How can a small helical protein hold a surface where oily side chains lie among polar and charged ones? Burying the first is favorable, but covering the others costs them their water and calls for new partners. The target here is the ribosomal-processing cysteine protease Prp from an unclassified Spiroplasma.

Target sequence: MIVIMVRFQIQRQQNNYYQVIVSGHSGFKAKGQDIVCSAVSAVVFGTLNALDRQCQDSISISVKDDIIIKVLEVQAVNQIVLNTMVYQLQTIAEQYPQNIEIKEI

Starting binder, a 70-residue minibinder: DEEEERFLDAYYDILYANLRNQARESGVSEEVVEEFLDAYEDELVSTDDGIMLAATAFEILREFRRKLRN

A model of the two together, with the target as the first chain:
């Protein structure tokens, strides 16, 4: 069985988030892993939407290849949204450590 | 297969609800939402990766918002 892994690469300085890169694969077709795919997908989609609606002038989002979130200007709102995403992903990763990797760079 | 189709259907419903709400905030009819979403239907159903689905759904929402501003 091939284990599907989604990678979140997080750049922080002095407790501020500056960049998050989402890469890898969370395919629906892997048996027994559709729950992980659904949970991760919902967190990512919800976070991107929240950033675009509330932080569009301070955040740059690219989704052409990997998902790349760049903080153009640190603001309380974009930091809370990103930190919330990280906490949610960490909760999922505690149960599914083979499918999700969260790494600071 | 059957679980994949239910997941895609749920995502489609969530996306539609979001577009409808944004259209309502801007005074745009639901018919505009349906026509806009129809243009992306093939892209959504061909996605077999949860991250790619999230990315595609987000791009659709962002493009719709841009059209509402203009």
């Amino acid at each position: 069985m091939i284990v599907i892994m989604v990678r979140f690469q997080i750049q922080r300085q002095q407790n501020n988030y500056y960049q998050v890169i989402v890469s890898g694969h969370s395919g629906f077709k892997a048996k027994g892993q559709d729950i992980v795919c659904s949970a991760v997908s919902a967190v990512v989609f919800g976070t991107l939407n929240a950033l675009d609606r509330q932080c569009q002038d301070s955040i740059s989002i690219s989704v052409k290849d990997d998902i790349i979130i760049k903080v153009l200007e640190v603001q309380a709102v974009n930091q809370i949204v990103l930190n919330t995403m990280v906490y949610q992903l960490q909760t999922i990763a505690e149960q599914y450590p083979q499918n999700i990797e969260i790494k600071e760079i | 297969d059957e679980e994949e189709e239910r997941f895609l259907d749920a995502y489609y419903d969530i996306l539609y609800a979001n577009l409808r709400n944004q259209a309502r905030e801007s005074g745009v009819s639901e018919e505009v939402v349906e026509e806009f979403l129809d243009a992306y239907e093939d892209e959504l159903v061909s996605t077999d990766d949860g991250i790619m689905l999230a990315a595609t759904a987000f791009e659709i929402l962002r493009e719709f918002r841009r059209k509402l501003r203009n």

Every structure and outcome here is computed rather than measured. The binder meets the target mainly through its first and third helices. Each variant carries replacements in the binder and is compared with the parent sequence, the best design up to that point.

What do D49Q, A57V and F58Y do to recognition of the target? Predicted recognition suffers. Binder D49, in the loop before the third helix, hydrogen-bonds to target H25 and S26, whereas glutamine only rests against target F28. In that helix, position 57 still touches target F45, and Y58 gains a hydrogen bond to target D52 but leaves target V63. No one replacement can be blamed.

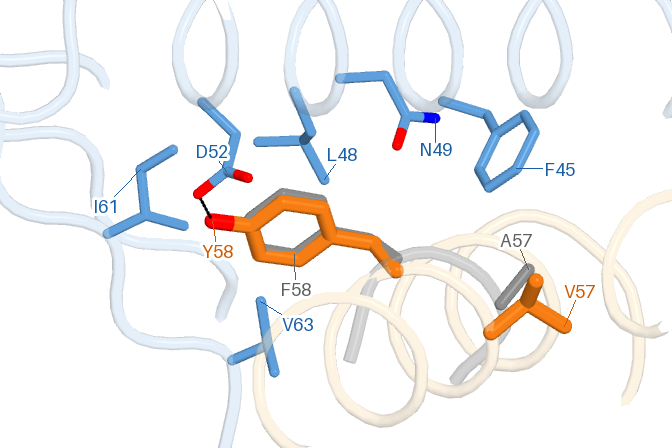
F58Y and A57V near target F45, L48, D52 and V63, with old side chains gray, new ones orange and target residues blue. Dashes in these pictures mark polar contacts in a single prediction; the text goes by what most predictions agree on, which may be fewer bonds.

Is the variant with L8V and D49T predicted to be the better binder? No, it is predicted to be comparable. Position 8, in the first helix, only grazes the target to begin with. Binder T49 gives up the aspartate's hydrogen bonds and simply leans on target S26, so those bonds may be dispensable, or offset by a new salt bridge from binder E4 to target K29.

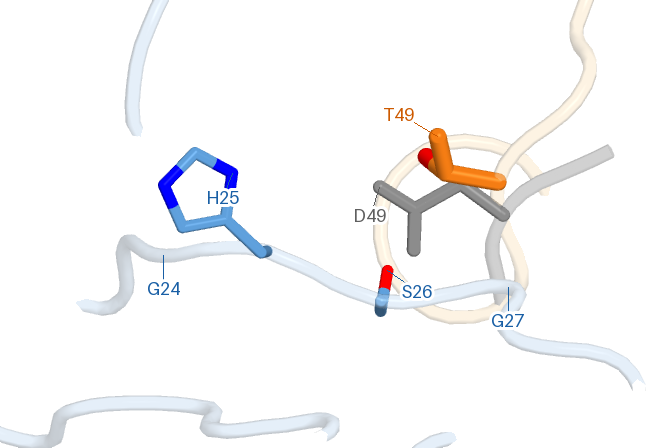
D49T beside target G24, H25, S26 and G27.

How do E4D, R24A and G50P alter the interaction? The modelled interaction is enhanced, and all three enter the parent sequence. Binder G50, at the start of the third helix, trades backbone hydrogen bonds for proline contacts with target K29 and C37. Proline often suits a helix's first turn, but its share is uncertain. Position 4 loses target F28, and position 24 has no lasting contact either way.

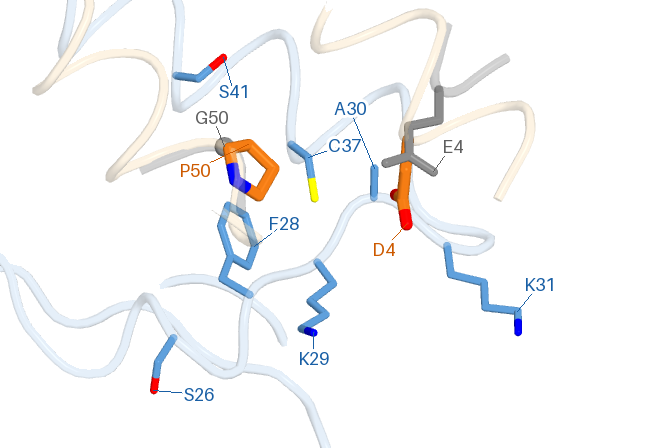
G50P and E4D, with target S26, F28, K29, C37 and S41.

What happens to recognition with F7M and A54S? It is predicted to suffer. Binder F7 lies against target S38, while the more flexible methionine finds no stable partner. Serine at binder position 54 only brushes target S41 and F45, where alanine sat snugly. Either loss could matter.

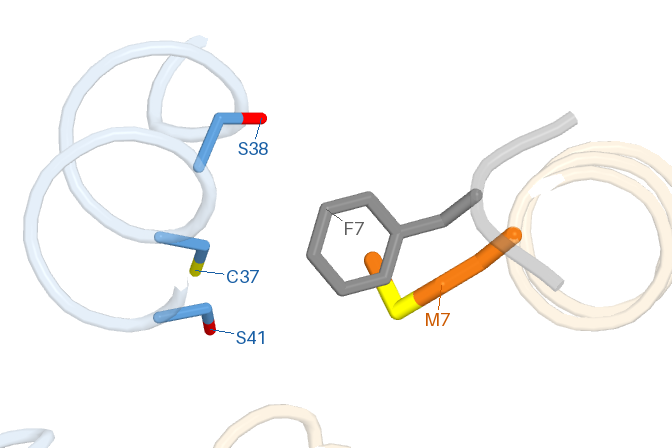
F7M near target C37, S38 and S41.

Does F58L give the better binder? No, its predicted binding is far worse. Binder F58 spans target F45, L48, N49, D52, I61 and V63, and leucine keeps only L48, D52 and I61. Its branched shape may fit this patch poorly, although lost contacts alone need not be the cause.

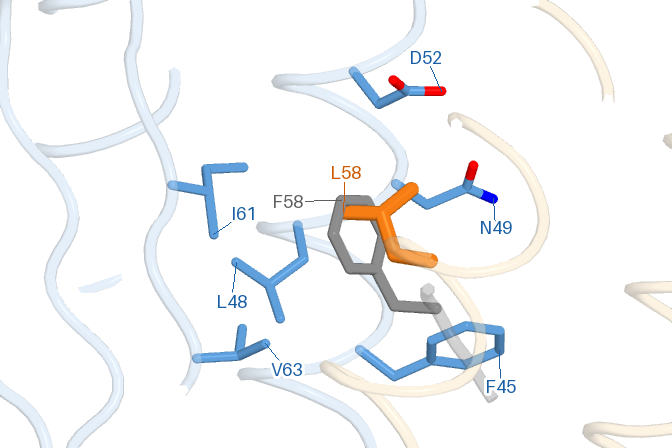
F58L among target F45, L48, N49, D52, I61 and V63.

How does D4R change the interaction? It enhances it in the prediction, and R4 joins the parent sequence. The short aspartate has no lasting partner, whereas arginine reaches target F28, and binder F7 regains that ring too. A long side chain with a flat, cationic tip plausibly suits an aromatic neighbor.

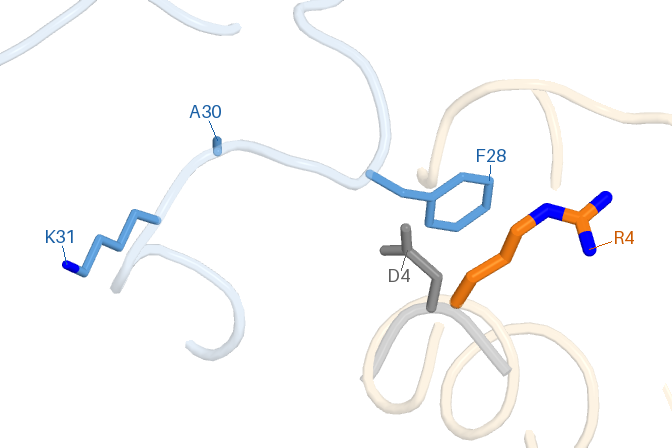
D4R near target F28, A30 and K31.

What effect do R62S and E63Q have on recognition? Predicted recognition suffers greatly. Binder R62, in the third helix, lies along target D52 and I61 and hydrogen-bonds to the backbone of I61. Serine manages only a hydrogen bond to D52. Binder position 63 stays clear of the target, so suspicion falls on position 62.

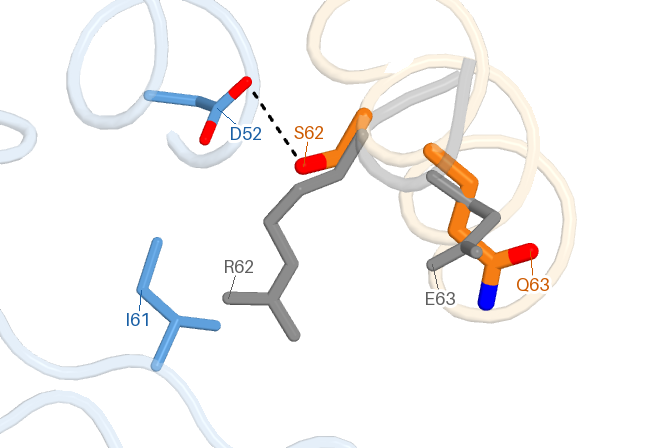
R62S and E63Q, with target D52 and I61.

Is the R4H and P50E variant expected to bind better? No, about equally. Binder H4 loses target F28, while E50 exchanges proline's contacts with target G27, F28 and C37 for a salt bridge to target K29. A gain may be cancelling a loss, so the parent sequence keeps R4 and P50.

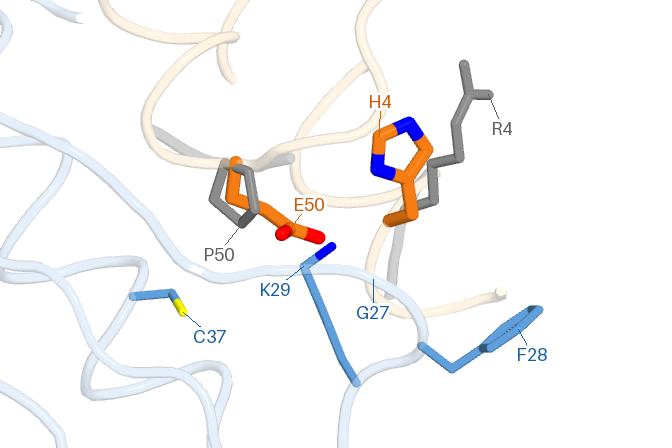
P50E and R4H, with target G27, F28, K29 and C37.

How does R62S alone alter the interaction? The computed interaction is greatly diminished. Serine again bonds to target D52 but cannot reach target I61. This replacement is thus enough for a large loss, probably because arginine's length lets it both lie along the surface and donate to a backbone carbonyl.

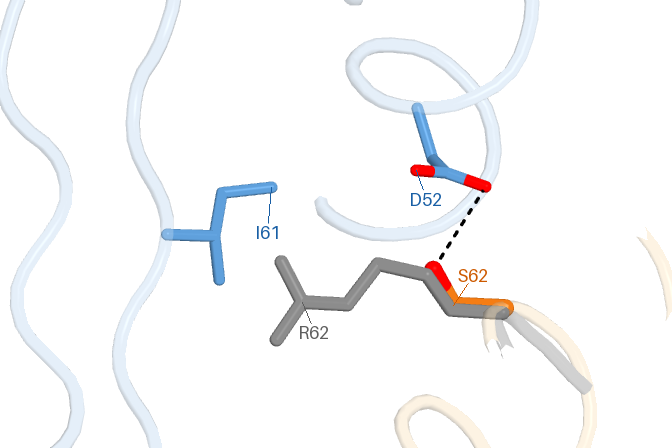
R62S beside target D52 and I61.

What does F7T do to recognition? Predicted recognition falls sharply. In this parent sequence, binder F7 covers target F28, D34, C37 and S38, and threonine retains only F28. One helical turn away, binder Y11 loses its hydrogen bonds to target S41. The large ring seems to help seat this stretch of helix.

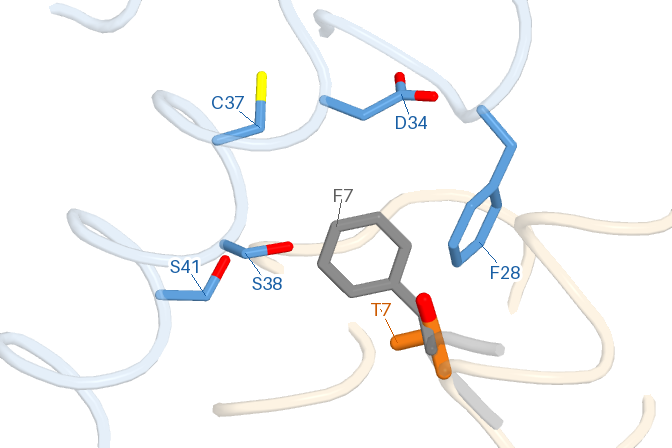
F7T among target F28, D34, C37, S38 and S41.

Do M52H and R62H make the better binder? No, the prediction is far worse. Binder position 52, early in the third helix, leaves target H25 and only skims target D65. Binder H62 bonds to target D52 but, like serine, misses target I61. That fits a need for reach, though M52H may contribute.

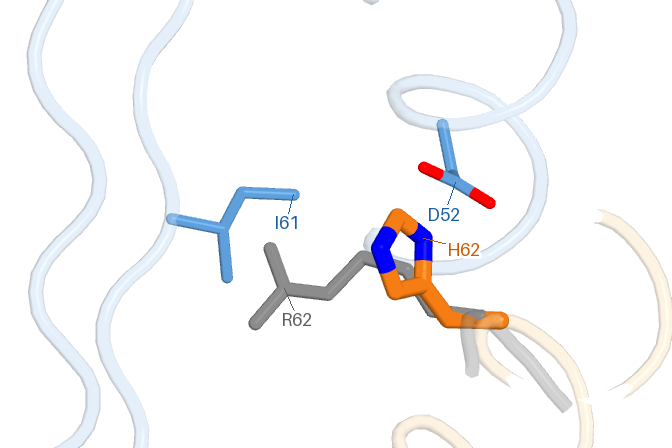
R62H beside target D52 and I61.

How do L53Q and L61T affect the interaction? It is greatly diminished in the model. Both binder leucines only graze the target, L53 at F28 and L61 at F45 and N49, so their contacts explain little. Polar replacements might unsettle the third helix, and binder R65 does lose its hydrogen bond to target N49.

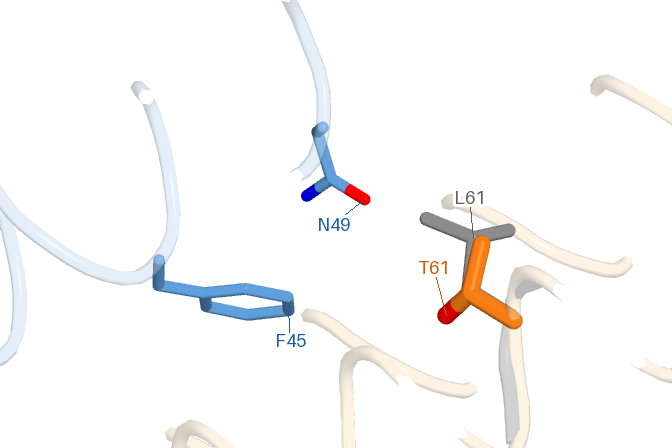
L61T near target F45 and N49.

What becomes of recognition with D1S and Q22D? Predicted recognition improves, and both pass into the parent sequence. Binder Q22, in the first helix, has no lasting contact, but aspartate forms a salt bridge with target R53, which binder E25 also engages. The terminal serine just brushes target F28. The charge pair is the likelier cause, though it is not tested alone.

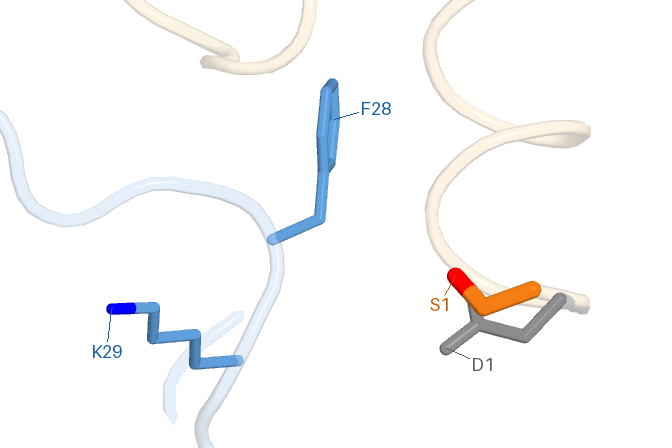
D1S near target F28 and K29.

Is the L15V and R62S variant the better binder? No, it is predicted to be far worse. Binder position 15, in the first helix, has no stable target contact with either side chain. Binder S62 loses target I61 and scarcely meets target D52, echoing its behavior in the earlier parent sequence.

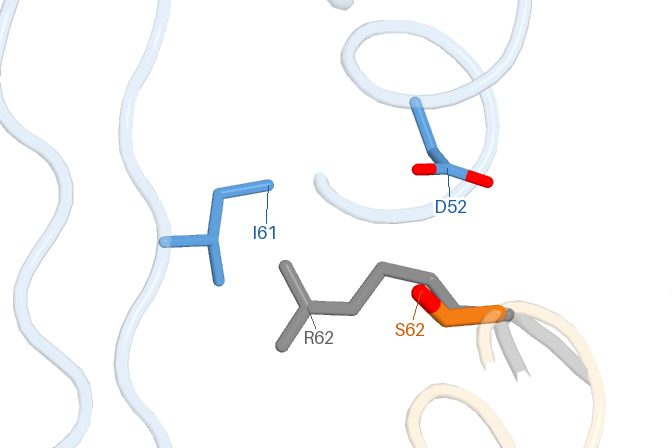
R62S, from the variant with L15V, beside target D52 and I61.

How do Y40A, T47I and R62S change the interaction? The predicted interaction is diminished. Binder position 40, in the second helix, stays off the target, and loop position 47 skims target F28 before and after. Serine again forfeits target I61. The loss is milder than in the other R62S variants, for reasons the contacts do not reveal.

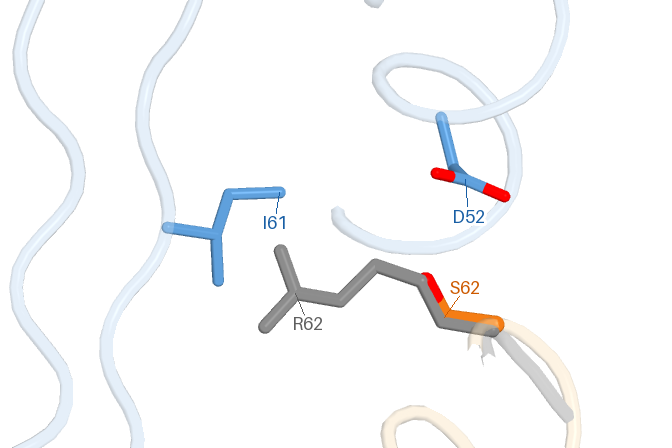
R62S, from the variant with Y40A and T47I, beside target D52 and I61.

What does F58A do to recognition? Predicted recognition looks essentially the same, and the parent sequence keeps F58. Alanine still touches target F45 and L48 but gives up N49, D52 and I61. Lost bulk therefore cannot by itself explain the leucine result. Alanine retains F45 where leucine does not, which may matter, but the parent sequences also differ.

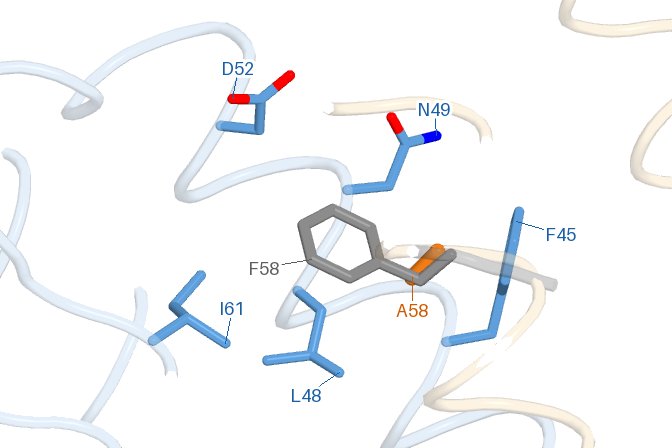
F58A among target F45, L48, N49, D52 and I61.

Do R6H and R65H yield the better binder? No, predicted binding is far worse. Binder R6, in the first helix, loses its salt bridge with target D34. Binder R65, in the third, gives up a salt bridge with target D52 and a hydrogen bond to target N49, though histidine still hydrogen-bonds to D52. Shorter and mostly neutral, histidine is probably a poor substitute at one or both sites.

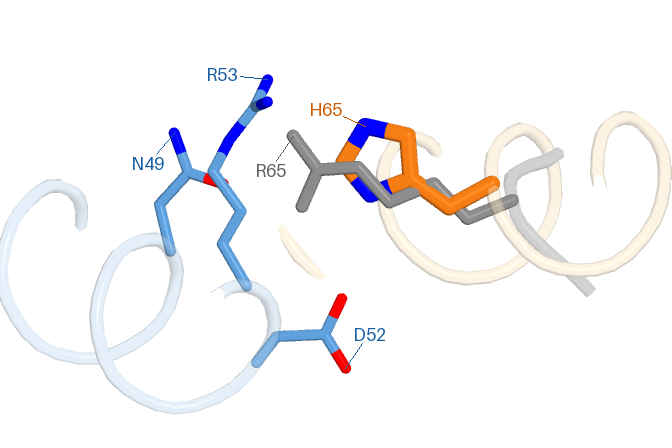
R65H near target N49, D52 and R53.

The best design overall is the variant that introduces D1S and Q22D. Relative to the start it carries D1S, E4R, Q22D, R24A and G50P, and it is predicted to bind far better, with a confidently modelled interface.

Final sequence: SEERERFLDAYYDILYANLRNDAAESGVSEEVVEEFLDAYEDELVSTDDPIMLAATAFEILREFRRKLRN

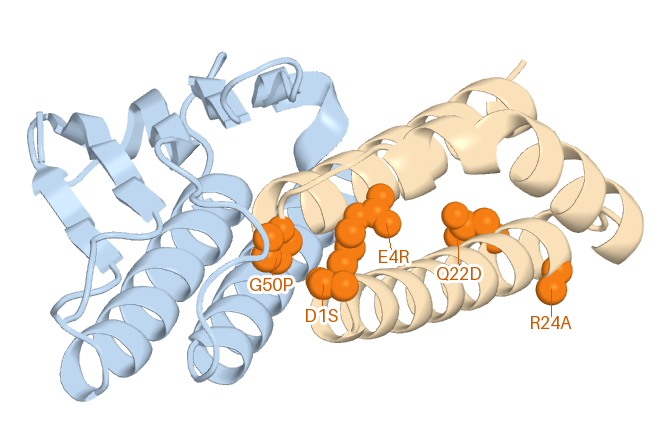
The final complex, with the target pale blue, the binder pale orange and side chains that differ from the start as orange spheres.

So what does this target want from a binder? The predictions favor a nonpolar center bordered by long, charged side chains. The clearest single-replacement evidence supports phenylalanine at binder position 7, over target F28, C37 and S38, and arginine at 62, reaching past target D52 to the backbone of I61. Arginine also beats aspartate at binder position 4, beside target F28. Binder Y11, never varied, bonds to target S41 and joins I14, A57 and F58 around target F45. Position 58 accepts phenylalanine or alanine, but fares badly with leucine.

Combined replacements give weaker support to an acid at binder position 22 facing target R53, proline at 50, and arginines at 6 and 65 facing target D34 and D52. The predictions argue against shortening binder residues 7 or 62 and, less specifically, against polar replacements among the third helix's nonpolar residues, even those that hardly meet the target.